The target is a bacterial cupin domain-containing protein, possibly just one domain of it. Our site combines beta strands with neighboring loops, and our binder is a nanobody.

Target sequence: MLSRRGFAGCALCAAVGLVATNVQAQTGGVTRTMLGTSDYPGNGKVSILMTVEIPPNAVIARHTHPGVESSVVMEGEVMLELDGQPARTYKAGEGFQVPPGVPHSGRGGPAASKLAATYIVEKDKPLASPA

Starting nanobody: QVQLVESGGGLVQPGGSLRLSCAASGFTFSKADMTWVRQAPGKGPEWIAVILPDGDVFRTDSTKGRFTISRDNAKNTLYLQMTSLKPEDTALYYCAKEIKWYPLGRYDYRGPGTQVTVSS

A model of the two together, with the target as the first chain:
Amino acid sequence: MLSRRGFAGCALCAAVGLVATNVQAQTGGVTRTMLGTSDYPGNGKVSILMTVEIPPNAVIARHTHPGVESSVVMEGEVMLELDGQPARTYKAGEGFQVPPGVPHSGRGGPAASKLAATYIVEKDKPLASPA
Amino acid sequence: QVQLVESGGGLVQPGGSLRLSCAASGFTFSKADMTWVRQAPGKGPEWIAVILPDGDVFRTDSTKGRFTISRDNAKNTLYLQMTSLKPEDTALYYCAKEIKWYPLGRYDYRGPGTQVTVSS
Repeated sequence: MLSRRGFAGCALCAAVGLVATNVQAQTGGVTRTMLGTSDYPGNGKVSILMTVEIPPNAVIARHTHPGVESSVVMEGEVMLELDGQPARTYKAGEGFQVPPGVPHSGRGGPAASKLAATYIVEKDKPLASPA
Repeated sequence: QVQLVESGGGLVQPGGSLRLSCAASGFTFSKADMTWVRQAPGKGPEWIAVILPDGDVFRTDSTKGRFTISRDNAKNTLYLQMTSLKPEDTALYYCAKEIKWYPLGRYDYRGPGTQVTVSS
């Protein structure tokens, strides 16, 4: 479902004088702060350390990485949907790994959430690719 | 062809704020990853932040959250809001367009930059 733009599907909104132009669809707002990178000897890989800040109820769209993601929830919670496994919610202190190339998506909980994430990925590919 | 023109730089006192703009043309701005980079005298380029088409942001830790990247796709304009400026923020700031951003990647095009000078 595209983010409902700007155009509420409410035909009656004009009748009551309300403007329902933009449903608050998830529009990005996830901020990733790159804390460091290191060359990984051999094989053209890089290790990346970052924090991920997820606004309340934000969706992280389905994507893949060209390597392993390892993440720990520092604050709040995230529901992870990893292909081949049931959706699971991870809370502060819990962690997960995403294997190379496995499509996954996430959704933050009702409060702001923060993750610590590392990636060991191929240098010459985008960190995330839509799936 | 692709053009990127930065503006908004200038002389500012420590603790001050500036908003940089980057006017873009010659490509589909709304589909591009857009980046701010700075280069201080005698130093190599320092990546600051990238904003993706959907509004997600990757940023450097080195500015400690004092800089906020944003975009207005309707105006084909990229912004950098800088606050709590310090003398070490003195640099040429330029925007760049990428086909796809890599954490260690390369820019396709960049603008000539706008100078920011933070001095007492």

Numbering runs sequentially along each chain, not by an antibody scheme. At the start, the binder's CDR2 and adjoining framework pair backbone to backbone with target residues Val30 to Met34, while CDR3 reaches the target loop around Pro126. Every structure here, and every verdict on whether binding rises, falls or holds, is computed rather than measured. Each round edits the best design so far and is compared with it.

## Round 1

We begin with p.Val57Ile + p.Ile99Ser + p.Trp101Val. In CDR2, Val57 makes backbone hydrogen bonds with target Val30 and Arg32. In CDR3, Ile99 has no lasting contact, and Trp101 grazes target Met34 and Pro126.

The predicted effect is positive, and all three edits stay. Ile57 adds packing against target Thr31, and Val101 bonds to the backbone of target Leu127. Either could help, but we cannot separate them.

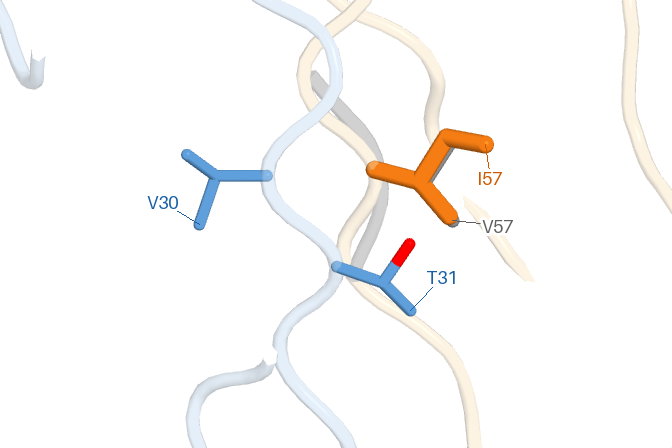
Here is p.Val57Ile by target Val30 and Thr31, with the old side chain gray, the new one orange and target residues blue. In every panel, a dashed line is a polar contact in that particular model; the discussion ignores those that don't recur across predictions.

## Round 2

Next comes p.Lys100Gly + p.Tyr102Asp. Both original CDR3 residues rest on target Pro126, and the tyrosine also meets target Asp124 and Lys125.

The pair is computed to be strongly unfavorable and is dropped. Neither replacement holds a contact, suggesting that CDR3 loses its purchase on this loop.

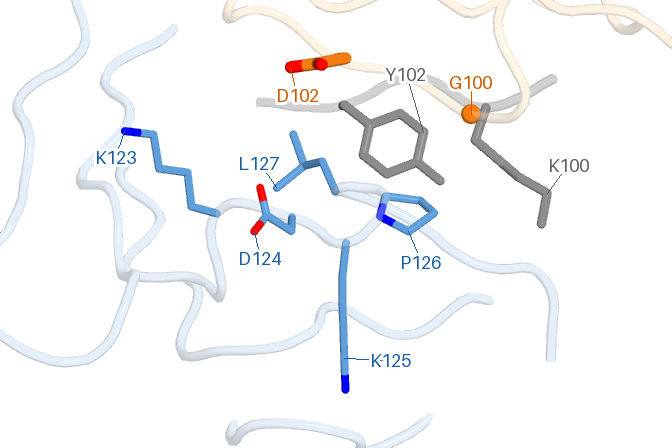
The edits p.Lys100Gly + p.Tyr102Asp appear beside target Lys123 through Leu127.

## Round 3

Now consider p.Asp33Phe + p.Pro103Ile. Asp33, in CDR1, has no regular partner, while Pro103, in CDR3, lies against target Val46, Ile48, Val121, Lys123 and Leu127.

This is computed to be favorable, and both edits carry forward. Phe33 reaches target Pro130, and Ile103 settles on target Met34 and Leu127. The new nonpolar packing plausibly outweighs the contacts given up.

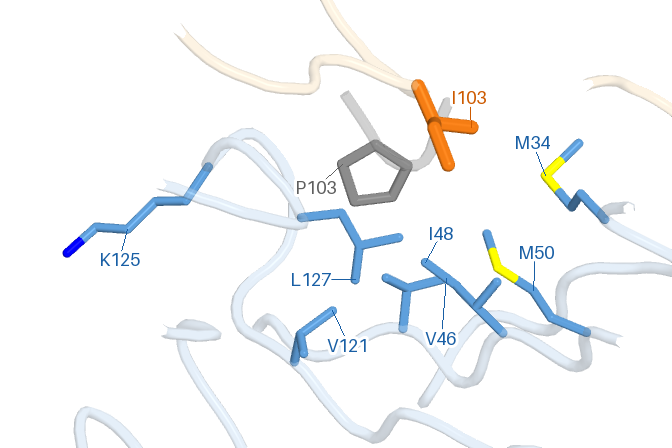
We see p.Pro103Ile among target Met34, Val46, Ile48 and Leu127.

## Round 4

With p.Leu104Phe, we change a CDR3 leucine that touches target Val46.

The predicted effect is positive, so we keep it. Phe104 retains that contact and adds target Thr37 and Lys123, probably because its broad ring spans more surface than leucine can.

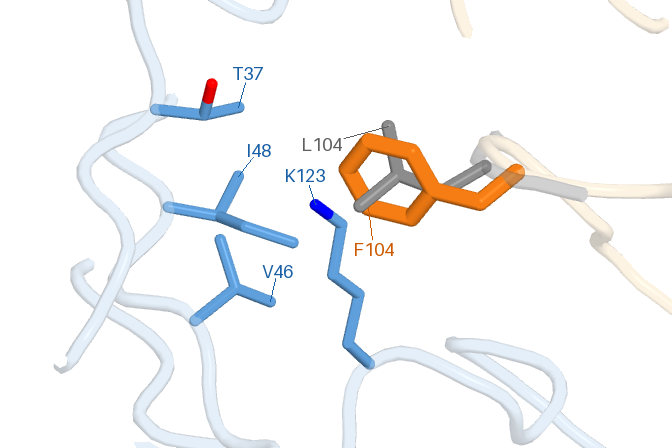
Target Thr37, Val46, Ile48 and Lys123 accompany p.Leu104Phe.

## Round 5

Back in CDR2, we have p.Arg59Ser. Besides pairing with the target backbone, Arg59 lies along target Thr31 and Thr33, hydrogen-bonds to the latter, and forms a salt bridge with target Glu53.

The predicted effect is strongly negative, and arginine stays. Serine keeps only the backbone bonds. Binder Lys64 takes over the salt bridge, apparently without making up the loss.

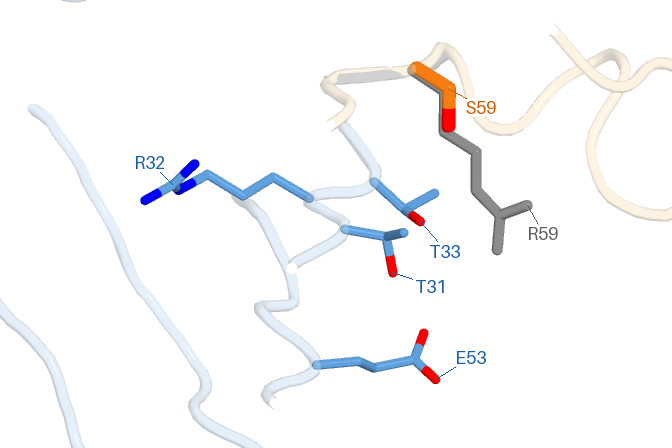
This is p.Arg59Ser near target Thr31, Thr33 and Glu53.

## Round 6

Take p.Phe33Arg + p.Ile57Trp + p.Tyr102Asn. The outgoing side chains touch target Pro130, Thr31 and Pro126, respectively.

The combination is computed to be highly unfavorable and is discarded. The binder cannot be placed reliably, so contacts cannot tell us which edit matters.

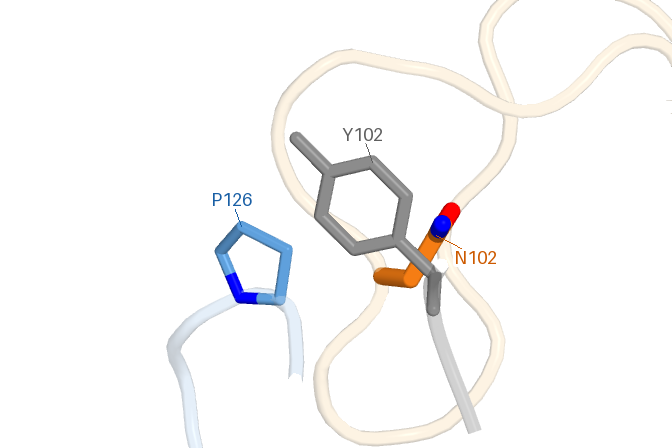
The view shows p.Tyr102Asn by target Pro126, with the variant laid onto the earlier design's pose.

## Round 7

In p.Ile57Pro, the old residue touches target Thr31 and pairs with the backbone of target Val30 and Arg32.

We get a large negative predicted effect and retain isoleucine. No trustworthy pose emerges. Proline lacks a backbone amide hydrogen, so it probably disrupts the strand pairing.

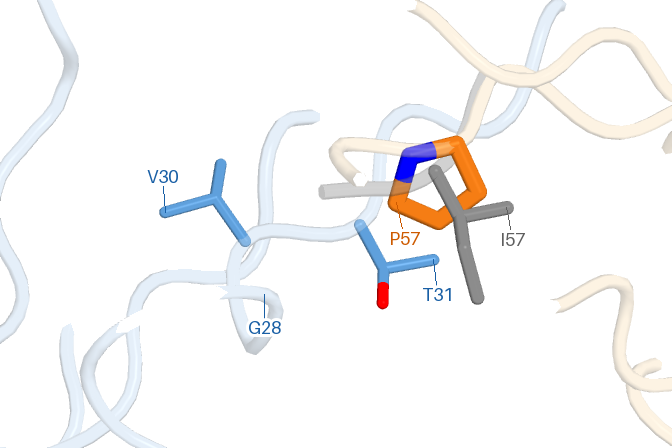
Here p.Ile57Pro appears with target Gly28, Val30 and Thr31.

## Round 8

We turn to p.Ser99Thr + p.Phe104Leu. Ser99 brushes target Pro130, and Phe104 covers target Thr37, Val46 and Lys123.

The pair is computed to be unfavorable and is set aside. Threonine behaves much like serine, while leucine reaches only target Val46. The lost ring is the likely cause, consistent with round 4.

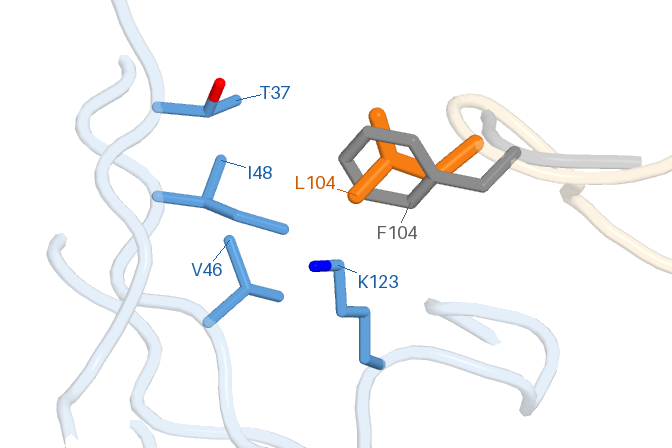
We see p.Phe104Leu with target Thr37, Val46 and Lys123.

## Round 9

What about p.Arg59His? Recall that this arginine's side chain engages target Thr31, Thr33 and Glu53.

The predicted effect is negative, so we leave it behind. Histidine, shorter and mostly neutral, keeps just the backbone bonds. Binder Lys64 again steps in, now also hydrogen-bonding to target Thr33, which may soften the loss compared with serine.

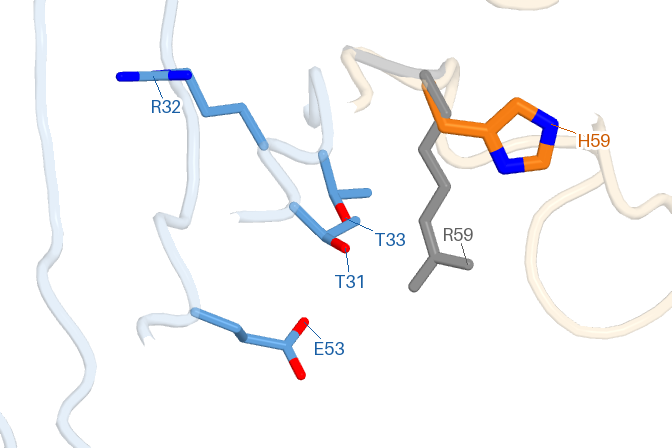
Target Thr31, Thr33 and Glu53 frame p.Arg59His.

## Round 10

Next door, p.Phe58Leu replaces a CDR2 ring nestled against target Arg32, Met50 and Leu127.

It is computed to be unfavorable, and phenylalanine remains. Leucine touches only target Arg32, seemingly too small to reach the hydrophobic partners.

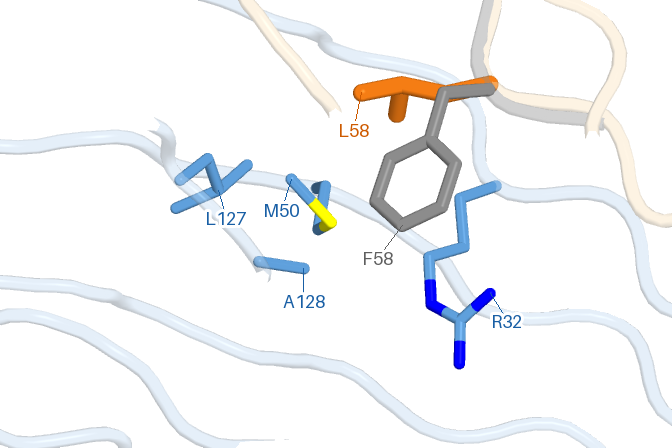
This is p.Phe58Leu beside target Arg32, Met50 and Leu127.

## Round 11

Now we have p.Phe58Leu + p.Arg59Glu + p.Ile103Phe. Phe58 and Ile103 share target Leu127, Ile103 also meets target Met34, and Arg59 bridges to target Glu53.

The predicted effect is strongly negative, and none is kept. Phe103 adds target Ile48, but Leu58 loses target Met50 and Leu127. Glu59 preserves the threonine packing without the salt bridge, so charge repulsion may contribute.

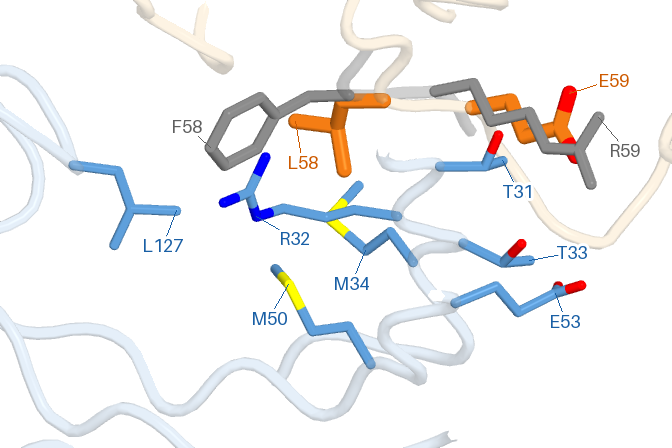
The edits p.Phe58Leu + p.Arg59Glu appear with target Arg32, Met50, Glu53 and Leu127.

## Round 12

With p.Tyr102Ser, we replace a ring that now leans only on target Pro126.

The predicted effect is neutral, and the best design so far stands. Serine hardly reaches that proline, suggesting that the ring contributes little in this design.

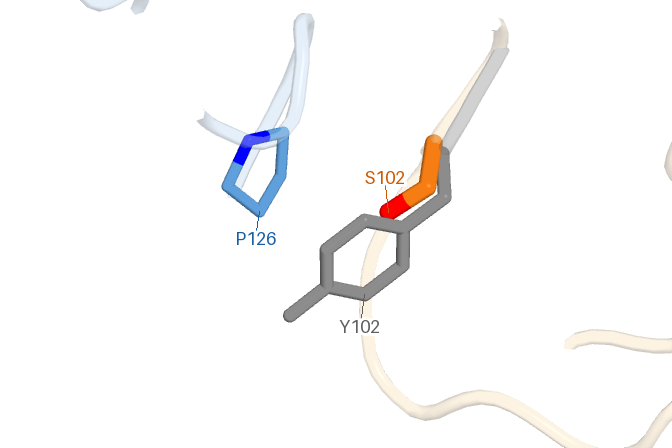
Here is p.Tyr102Ser next to target Pro126.

## Round 13

Consider p.Asp56Phe + p.Arg59Gly + p.Phe104Leu. Asp56, in CDR2, hydrogen-bonds to the backbone of target Gly29 and Val30. Arg59 pairs with target Glu53, and Phe104 covers the patch around target Val46.

The set is computed to be very unfavorable and is dropped. Lost polar contacts may matter, but without a dependable pose that is conjecture.

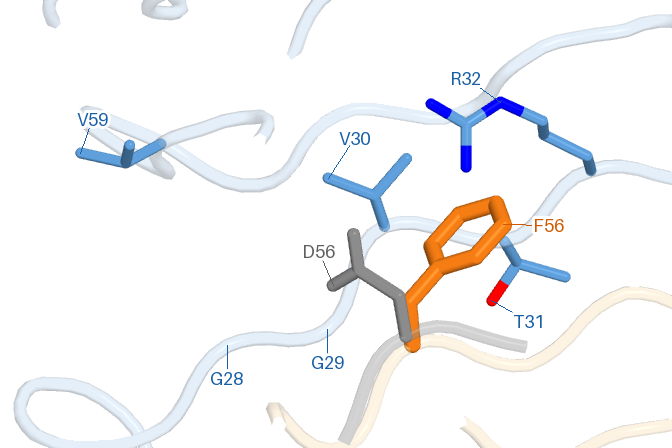
We see p.Asp56Phe near target Gly29, Val30 and Arg32, with the variant superimposed on the earlier design's pose.

## Round 14

In p.Arg59Tyr + p.Lys100Asn, the outgoing arginine engages target Thr31, Thr33 and Glu53, and the lysine touches target Pro126 and Ser129.

A strongly negative predicted effect rules the pair out. Asn100 keeps its partners and even hydrogen-bonds to target Ser129. Tyr59 loses target Thr33 and Glu53, making it the likelier cause, though it is not tested alone.

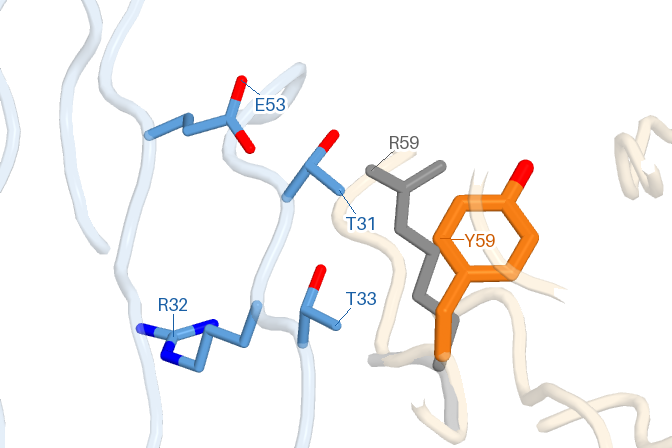
Target Thr31, Thr33 and Glu53 are drawn with p.Arg59Tyr.

## Round 15

Within CDR3 comes p.Lys100Gly + p.Ile103Leu + p.Phe104Pro. Lys100 meets target Pro126 and Ser129, Ile103 meets target Met34 and Leu127, and Phe104 covers the target's Val46 patch.

This is computed to be unfavorable and is not adopted. Gly100 and Pro104 make no sustained contact, and Leu103 retains only target Met34, so thinner packing probably explains it.

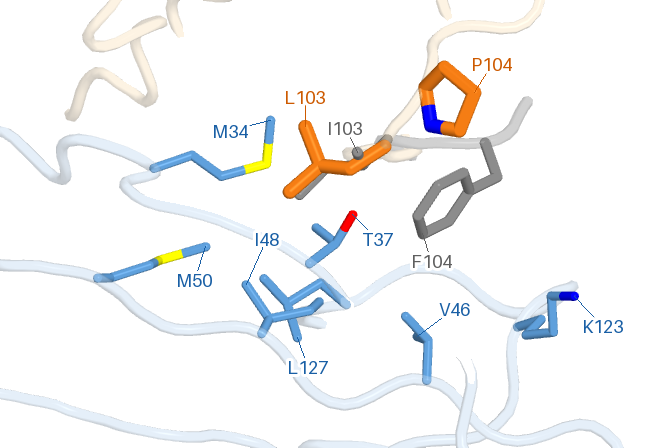
The view shows p.Ile103Leu + p.Phe104Pro with target Met34, Val46, Lys123 and Leu127.

## Round 16

Next is p.Asp56Met. The aspartate touches target Val30 and hydrogen-bonds to the target backbone there and at Gly29.

The predicted effect is large and negative, so aspartate stays. Methionine lies against target Val30, Arg32 and Ile60 but loses the hydrogen bonds, which extra packing apparently cannot replace.

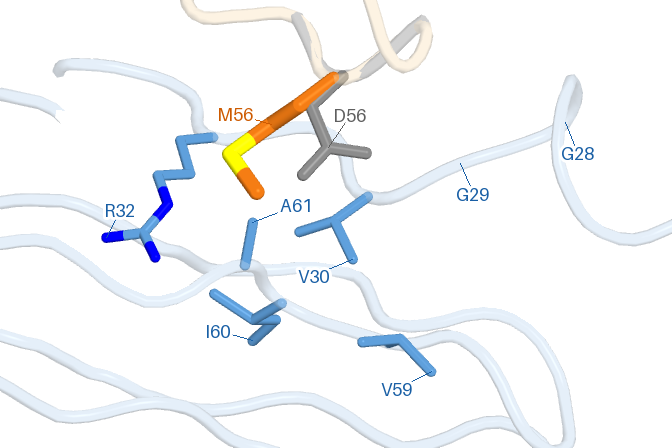
This is p.Asp56Met among target Gly29, Val30, Arg32 and Ile60.

## Round 17

Now take p.Phe58Gly + p.Ser99Arg + p.Phe104Val. The rings cover the target patches around Met50 and Val46, respectively, while Ser99 skims target Pro130.

The trio is computed to be strongly unfavorable and is rejected. The binder moves, Gly58 only grazes target Arg32, and Arg99 and Val104 find no stable partner. Removing both rings plausibly unseats it.

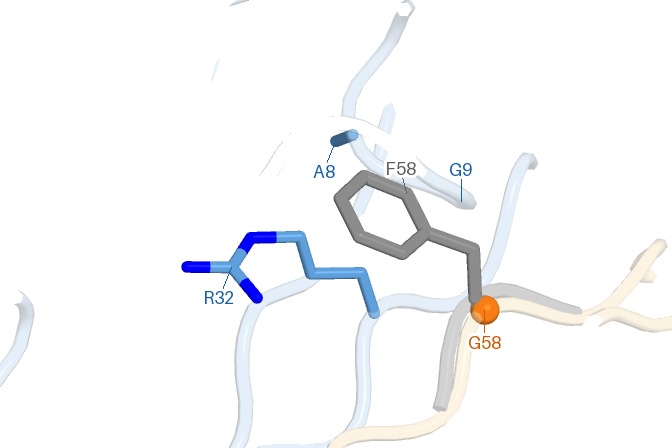
Here p.Phe58Gly appears with target Ala8, Gly9 and Arg32, the old binder laid onto the new pose.

## Round 18

With p.Val101Met, we change a residue that pairs with the backbone of target Leu127 and Ala128 and rests against the latter.

The predicted effect is negative, and valine stays. The binder shifts, and Met101 keeps only the bond to target Leu127. Compact, beta-branched valine may better support the extended backbone that pairing requires.

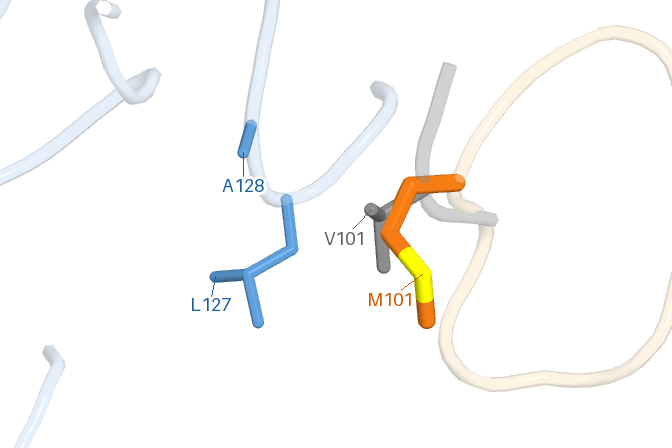
We see p.Val101Met beside target Leu127 and Ala128.

## What the predictions favor

The overall best design comes from round 4 and carries p.Asp33Phe + p.Val57Ile + p.Ile99Ser + p.Trp101Val + p.Pro103Ile + p.Leu104Phe. Against the start, the predicted effect is strongly positive, and the interface is modelled with confidence.

Its sequence: QVQLVESGGGLVQPGGSLRLSCAASGFTFSKAFMTWVRQAPGKGPEWIAVILPDGDIFRTDSTKGRFTISRDNAKNTLYLQMTSLKPEDTALYYCAKESKVYIFGRYDYRGPGTQVTVSS

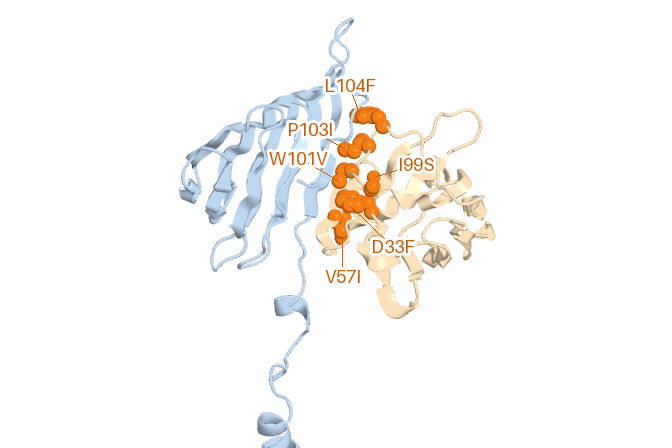
The whole complex shows the target in pale blue and the binder in pale orange, with side chains changed from the start as orange spheres.

So what does this target want? The predictions favor a CDR2 that pairs with its strand, using aspartate at binder position 56 to bond to the target backbone, a strand-friendly residue such as isoleucine at 57, an aromatic ring at 58, and arginine at 59 to reach target Thr33 and Glu53. Binder framework residues Trp47 and Asp61 also make contact but go untested.

In CDR3, they favor compact valine at 101 and phenylalanine at 104. Hydrophobic Phe33 and Ile103 on the binder are favored as a pair, while position 102 tolerates serine. They argue against proline in the paired strand, shrinking the rings at 58 and 104, and giving up the polar contacts at 56 and 59, even in exchange for more packing.